User: The target is a YkuS family protein from Sporosarcina, possibly just one domain of it, and the binder is a nanobody.

Target: MKRIAIEQPYEDVATALQARGYETKMFNSDEDVKGYDIGVVRAINEGNTQEFDFPVVSMRGMTIEEAVDAVEHKANLMQ

Starting nanobody: QVQLVESGGGLVQAGGSLRLSCAASGRIGDDYVLGWFRQAPGKERDIVAAINWSSGSTYYADSVKGRFTISRDNAKNTVYLQMNSLKPEDTAVYYCNANFGGGSSSGDETSWGQGTQVTVSS

Co-folded model of the target and the binder:
Amino acid sequence: MKRIAIEQPYEDVATALQARGYETKMFNSDEDVKGYDIGVVRAINEGNTQEFDFPVVSMRGMTIEEAVDAVEHKANLMQ
Amino acid sequence: QVQLVESGGGLVQAGGSLRLSCAASGRIGDDYVLGWFRQAPGKERDIVAAINWSSGSTYYADSVKGRFTISRDNAKNTVYLQMNSLKPEDTAVYYCNANFGGGSSSGDETSWGQGTQVTVSS
């Protein structure tokens, strides 16, 4: 099972991933986020300077469906 | 574990409407997400729409945005899919699912209904 950290306000991305069976957790941009397999963020260069120790999908330039597909693609490569 | 029964499918002309229902047995907890999926002949089962039971947050596949609406009725323990402006490409078996608390790594915690056929004729 892959654990997905999702930056607010993208609860719709979380809802889609939960429906596909992923464990998800919403976070705010001022939170320290560790221990996840994949992240979904507003944009790679927005928000604080937090470093992620996992790969991320940036919502910039993507539809919600495109972002969900990108997360699933990354999750499949980690097997 | 939640048990799910879909209903409301049938045969409809292109441009028509149908409303699917997904009745859940037992109580749906705050941690559940319910989704509608569809599987057309020769294709993989794919997500159509989903709703977080407690927050009401929704998701729609791009192919159905503006035509389909997912909703819930807390009192009836039921999730609906209102399907408008139907196209022959919407023909599929529609399945409802439920996932507990951020999902599951096994099928044991994911509940699926038996499916309801929707056929859209031209």

Where is the binding site?

Model: It centers on the target's helical stretch from Glu11 to Arg20 and the loop after it, with a second patch around Thr63, Ile64 and Glu65. Numbering is sequential along each chain, not an antibody scheme. All structures and binding changes here are computational predictions, not measurements.

User: Take the starting nanobody as the template, the best design so far. In CDR3, Asn99 packs against target Gln18 and Ala19 and hydrogen-bonds to their backbone, while Gly102 grazes target Glu23. True or false: methionine in place of Asn99 with asparagine in place of Gly102 changes predicted binding very little.

Model: False; predicted binding deteriorates sharply. The mutant has no reliable pose, so its contacts are unknown. Methionine lacks asparagine's hydrogen-bonding amide, though either mutation could be responsible.

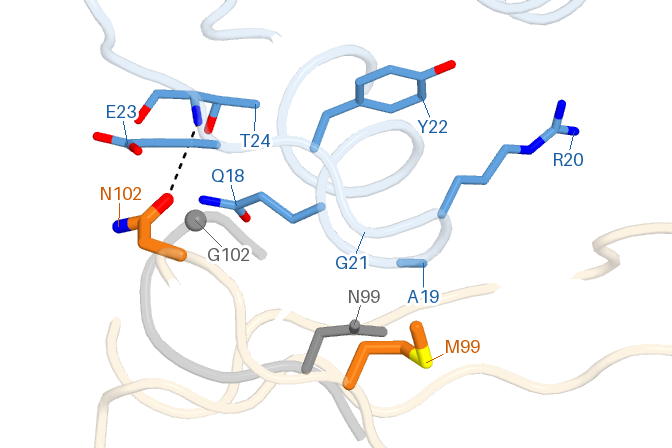
Methionine at 99 and asparagine at 102 near target Gln18, Ala19 and Glu23, with old side chains gray, new ones orange and target residues blue. Dashes in these pictures mark polar contacts in a single prediction; only those that persist from model to model count as bonds in the text.

User: At the same positions, would leucine in place of Asn99 and tryptophan in place of Gly102 make predicted binding worse or better?

Model: Much worse, with no dependable pose. Leucine is close to asparagine in size but cannot replace its polar contacts, and tryptophan may crowd the loop.

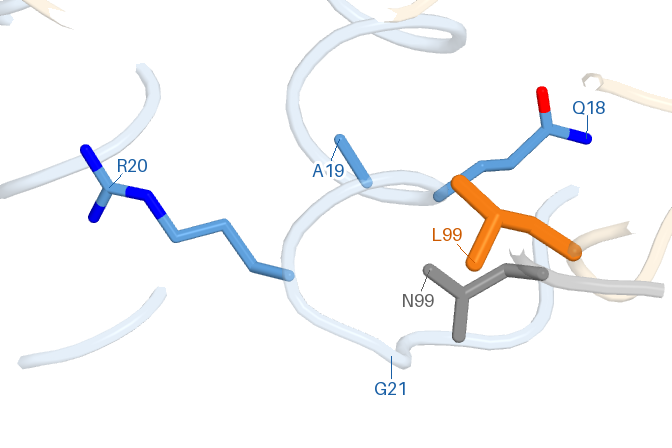
Leucine at 99 beside target Gln18 and Ala19.

User: Tyr59 in CDR2 lies against target Ala16, Ile64 and Glu65, and Gly103 in CDR3 brushes target Glu23. How does asparagine in place of Tyr59, with proline in place of Gly103, compare with the template?

Model: It falls far short in predicted affinity, and its placement is uncertain. Asparagine probably cannot span the two target helices as the ring does, while proline restricts the backbone.

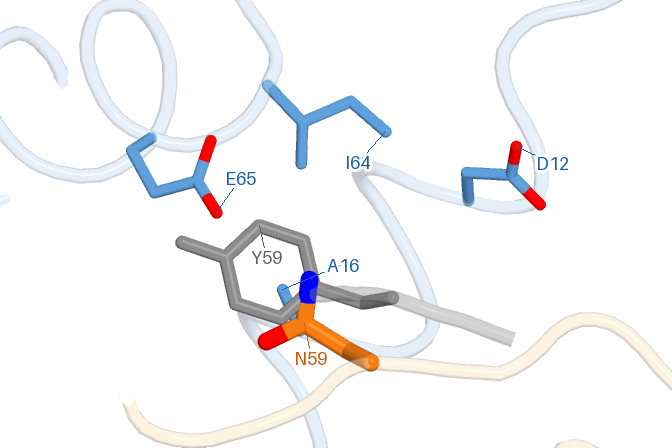
Asparagine at 59 with target Ala16, Ile64 and Glu65.

User: Asn97 in CDR3 hydrogen-bonds to the backbone of target Ala19. Does aspartate in place of Asn97, with arginine in place of the lightly touching Gly102, improve binding?

Model: No, it makes predicted binding much worse, and no convincing complex emerges. Aspartate may put a negative charge near a backbone carbonyl, but Gly102 is also lost.

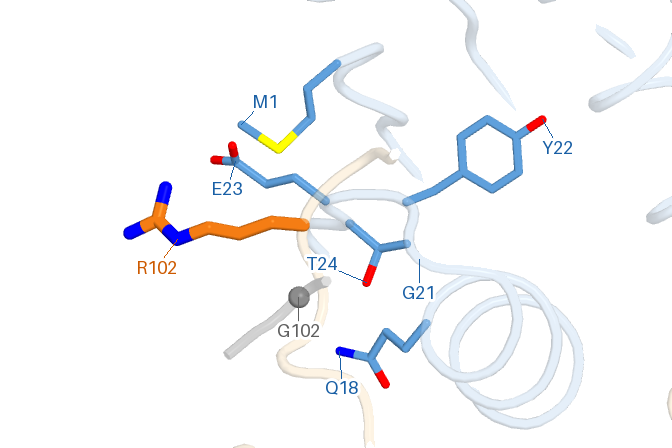
Arginine at 102 near target Gly21 and Glu23, overlaid on the template's pose.

User: Returning to the CDR3 pair by target Gln18, Ala19 and Glu23, do tyrosine in place of Asn99 and leucine in place of Gly102 give a better or a worse binder?

Model: A far worse binder by prediction, without a settled pose. Both mutations add bulk where the loop may need to lie close to the end of the target helix.

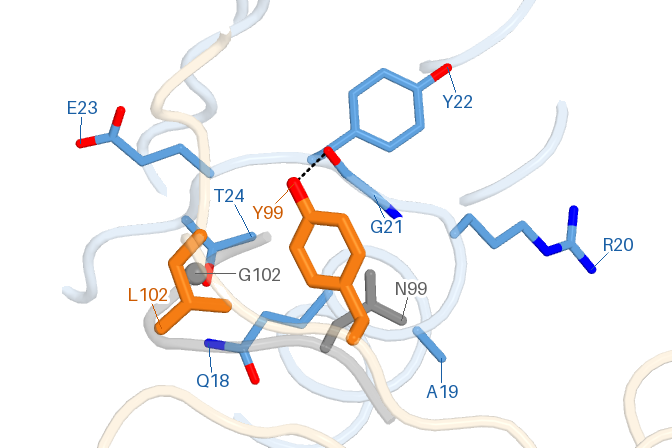
Tyrosine at 99 and leucine at 102 near target Gln18, Ala19 and Glu23.

User: In CDR2, Ile51 just reaches target Thr15, and Ser57 hydrogen-bonds to it. True or false: asparagine in place of both Ile51 and Ser57 changes predicted binding very little.

Model: False; predicted binding deteriorates. Asn51 still skims target Thr15, while Asn57 switches to packing and hydrogen bonding with target Glu11. The binder gains contacts from Phe37 to target Arg20, Asn52 to target Gln18 and Tyr59 to target Thr15. However, Asp46 loses its salt bridge to target Arg20, Tyr59 leaves target Glu65, and Asn99 stops packing on target Gln18. The binder seems to shift, giving up more than it gains.

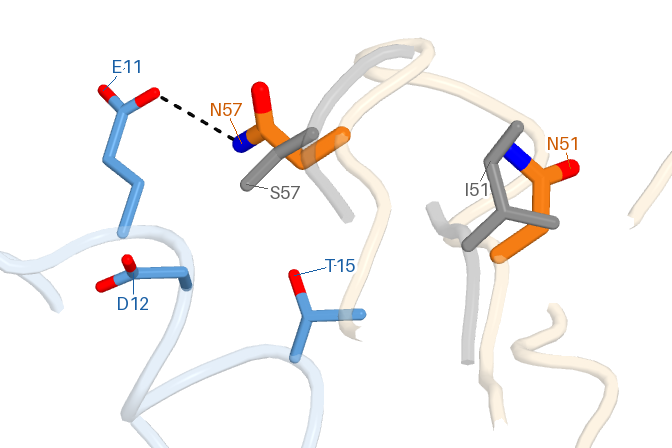
Asparagines at 51 and 57 with target Glu11 and Thr15.

User: Val33 in CDR1 rests on target Thr15, Gln18 and Ala19, and Ser104 in CDR3 grazes target Met1. Would isoleucine in place of Val33 and asparagine in place of Ser104 be worse or better?

Model: Much worse in the model, with no trustworthy pose. Isoleucine adds just one carbon, so if it is the cause, the fit against the helix is very snug.

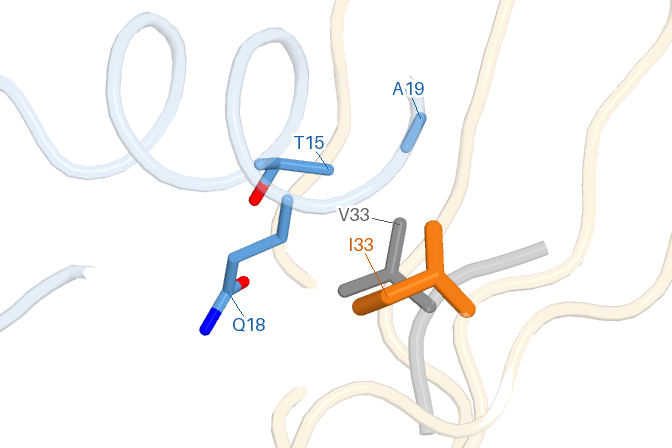
Isoleucine at 33 with target Thr15, Gln18 and Ala19.

User: How does histidine in place of that helix-facing Val33, with phenylalanine in place of Gly103 by target Glu23, compare with the template?

Model: It falls far short in predicted affinity, and the complex is ill defined. A polar ring may fit poorly where valine sits, and phenylalanine could also disturb CDR3.

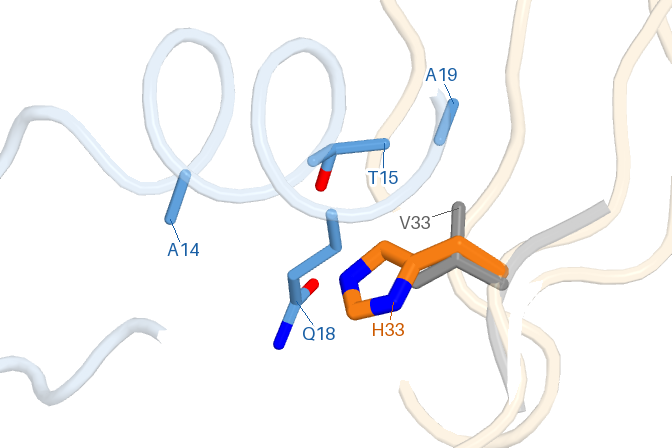
Histidine at 33 near target Thr15, Gln18 and Ala19, overlaid on the template's pose.

User: Does asparagine in place of Ser57, the partner of target Thr15, improve binding when paired with phenylalanine in place of Gly103?

Model: No, predicted binding is worse, and the pose is unreliable. Both mutants carrying Asn57 lose ground, which hints at limited room there, although neither isolates it.

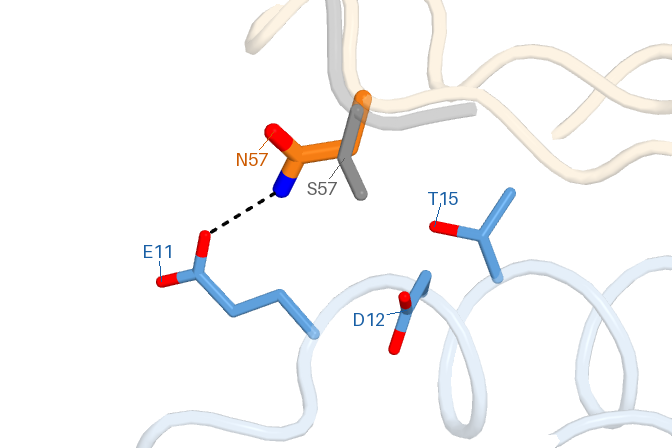
Asparagine at 57 beside target Glu11, Asp12 and Thr15.

User: Ser55 in CDR2 lightly touches target Glu11, and Ser105 in CDR3 has no lasting contact. Do glycine in place of Ser55 and asparagine in place of Ser105 give a better or a worse binder?

Model: A much worse one, as predicted, with no clear pose. Such sparse original contacts do not explain the drop.

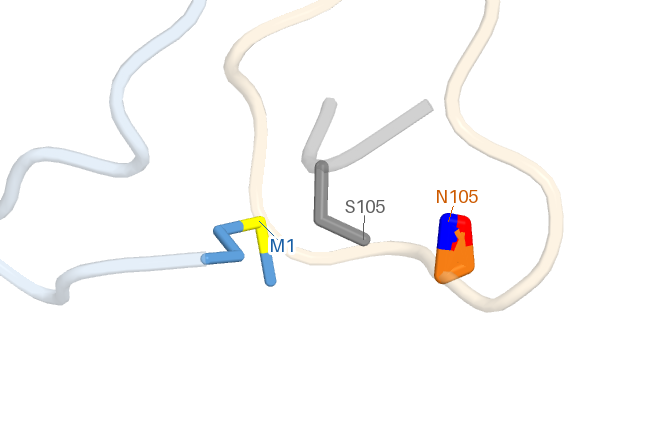
Asparagine at 105 and target Met1, overlaid on the template's pose.

User: Tyr59 spans the two target helices, and Asn99 holds target Gln18 and Ala19. True or false: arginine in place of Tyr59 with glutamine in place of Asn99 changes predicted binding very little.

Model: False; predicted binding deteriorates greatly, leaving no credible pose. Arginine might seem suited to target Glu65, but it removes the aromatic ring. Glutamine keeps the amide but may hold it too far out.

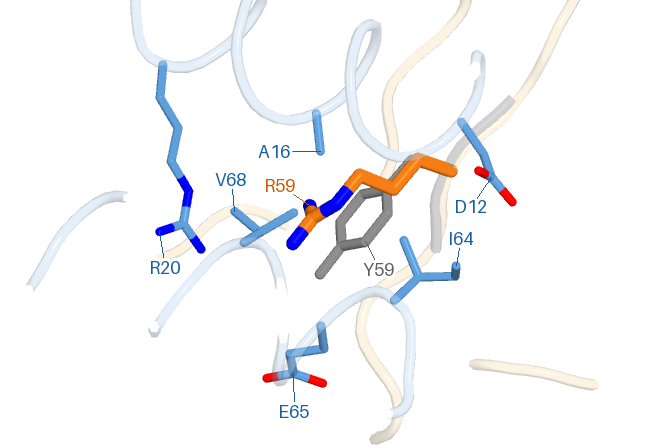
Arginine at 59 near target Asp12, Ala16, Ile64 and Glu65, overlaid on the template's pose.

User: Would phenylalanine in place of Ser55 and isoleucine in place of Gly102, at the faint contacts with target Glu11 and Glu23, be worse or better?

Model: Much worse by prediction, and the pose is doubtful. Every mutant replacing Gly102 fares badly, even this one that keeps Asn97 and Asn99. Glycine's size or flexibility may matter, though a second mutation always accompanies its loss.

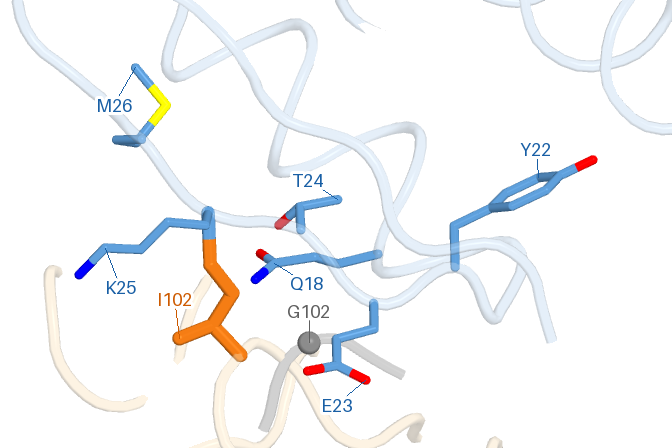
Isoleucine at 102 near target Gln18, Tyr22 and Glu23.

User: Ser104 skims target Met1, and Ser105 touches nothing consistently. How does arginine in place of Ser104, with glutamine in place of Ser105, compare with the template?

Model: It matches the template closely in predicted affinity and is not carried forward. Arg104 brushes target Met1, Gly21 and Glu23, Gln105 stays free, and Asn99 loses its packing on target Gln18. This stretch probably has room for long polar side chains but gains little from them.

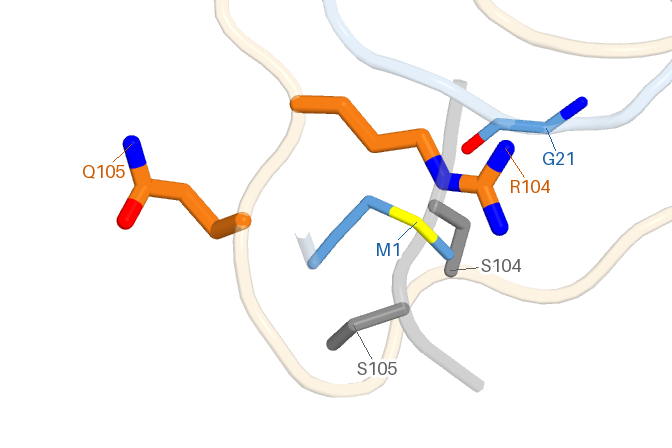
Arginine at 104 and glutamine at 105 near target Met1 and Gly21, with the template overlaid on the mutant's pose.

User: Does serine in place of Val33, on the target helix, with threonine in place of Ser104, by target Met1, improve binding?

Model: No, it makes predicted binding far worse, with no firm pose. Since position 104 can accept arginine, suspicion falls on serine, which offers less nonpolar surface to target Thr15 and Ala19.

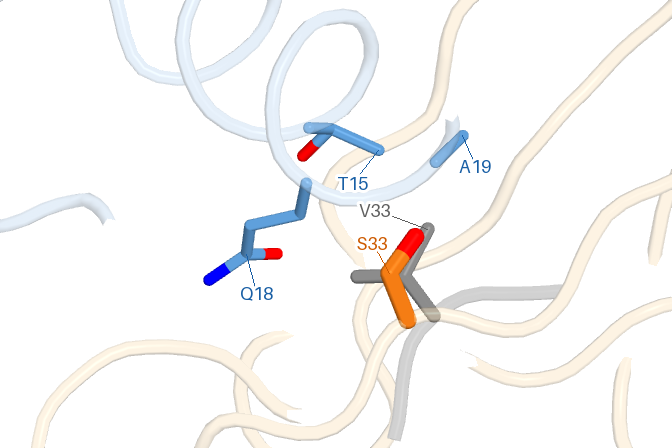
Serine at 33 with target Thr15, Gln18 and Ala19.

User: Neither Phe100 nor Glu109 in CDR3 keeps a contact with the target. Do lysine in place of Phe100 and tyrosine in place of Glu109 give a better or a worse binder?

Model: A better binder by prediction, and it becomes the template. Lys100 just reaches target Gln18, Tyr109 makes no regular contact, and the backbone of Asn99 gains a hydrogen bond to target Gln18. The loop may settle better against the helix, but the credit cannot be divided between the mutations.

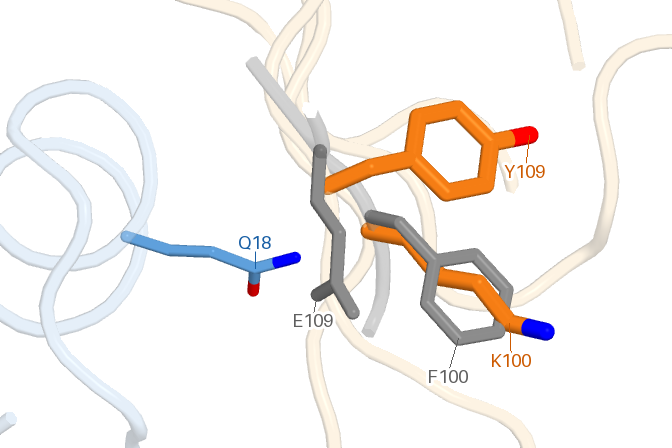
Lysine at 100 and tyrosine at 109, with target Gln18.

User: Val33 still rests on the target helix, and Asn52 in CDR2 grazes target Glu11 and Thr15. True or false: tyrosine in place of Val33 with threonine in place of Asn52 changes this template's predicted binding very little.

Model: False; predicted binding deteriorates sharply, and no reliable pose remains. Larger and smaller replacements for Val33 all accompany steep losses, suggesting a close fit to valine, although none is tested alone.

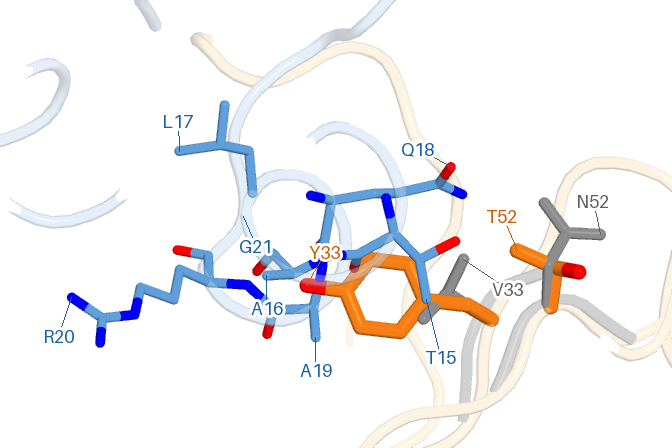
Tyrosine at 33 and threonine at 52 near target Thr15, Gln18 and Ala19, overlaid on the template's pose.

User: Ser54 in CDR2 has no persistent contact, while Ser57 now packs against target Glu11 and hydrogen-bonds to target Thr15. Would arginine in place of Ser54 and alanine in place of Ser57 be worse or better?

Model: Better in the model, so both mutations join the template. Ala57 keeps the packing but loses the hydrogen bond, so small size may matter more there than a hydroxyl. Arg54 makes no stable contact. Its charge might complement target Glu11 and Asp12 from a distance, but the contacts alone do not explain the gain.

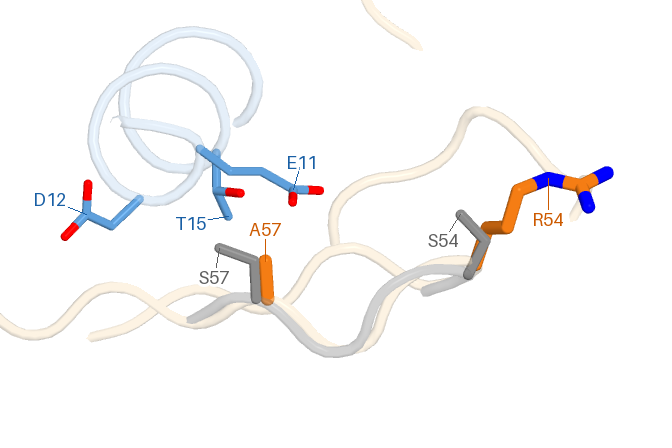
Arginine at 54 and alanine at 57, with target Glu11, Asp12 and Thr15.

User: Leu34 in CDR1 has no sustained target contact, and Thr58 in CDR2 brushes target Asp12. How does valine in place of Leu34, with alanine in place of Thr58, compare with the template?

Model: It outperforms the template in predicted affinity and replaces it. Val34 stays off the target, and Ala58 still only brushes target Asp12. Elsewhere, Gly102 gains a backbone-to-backbone hydrogen bond with target Gly21, while Asn97 loses its bond to target Ala19. The effect is probably indirect, through slight repositioning of the loops.

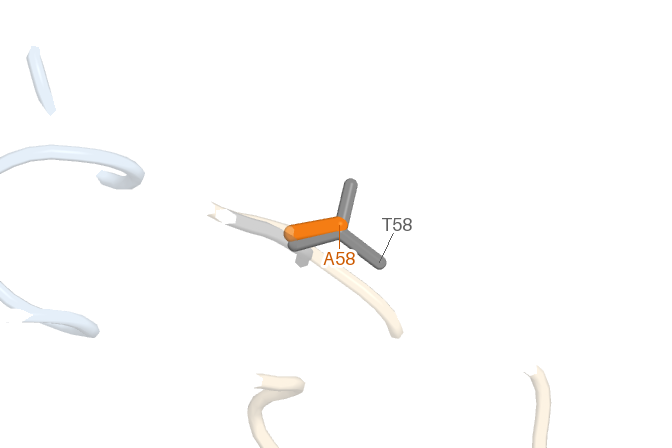
Alanine in place of Thr58, with no target residue near enough to show.

User: Which design is best overall?

Model: That one, carrying Val34, Arg54, Ala57, Ala58, Lys100 and Tyr109. It is predicted to bind far better than the start, with moderate confidence in the modelled interface.

Final nanobody: QVQLVESGGGLVQAGGSLRLSCAASGRIGDDYVVGWFRQAPGKERDIVAAINWRSGAAYYADSVKGRFTISRDNAKNTVYLQMNSLKPEDTAVYYCNANKGGGSSSGDYTSWGQGTQVTVSS

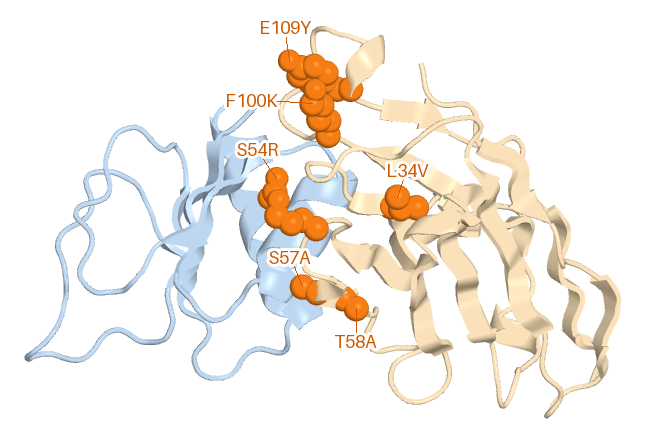
The final complex, with the target pale blue, the binder pale orange and side chains that differ from the start as orange spheres.

User: What does this target want from a binder?

Model: The predictions favor a close fit along its helix. On the binder, that means compact, nonpolar Val33 against target Thr15, Gln18 and Ala19, and aromatic Tyr59 across target Ala16, Ile64 and Glu65. In CDR2, small Ala57 packs against target Glu11 while Ser55 hydrogen-bonds to it. Asn99 offers a short polar side chain against target Gln18 and Ala19. Backbone bonds matter too, apparently: binder Asp31, Asn99 and Lys100 reach target Gln18, and Gly102 pairs with target Gly21.

The framework adds packing from Phe37 and Ile47 on target Ala19 and Ala16, a salt bridge from Asp46 to target Arg20, and hydrogen bonds from Asp62 to target Thr63 and Glu65, despite the latter's like charge. None of these framework residues is mutated, so their importance is untested.

The predictions argue against replacing binder Val33, Ser55, Tyr59 or Asn99, putting asparagine at 57, or giving up Gly102 or Gly103. They favor keeping the central contacts and adjusting the residues around them. Because the mutations come in pairs, each single-position preference remains an inference.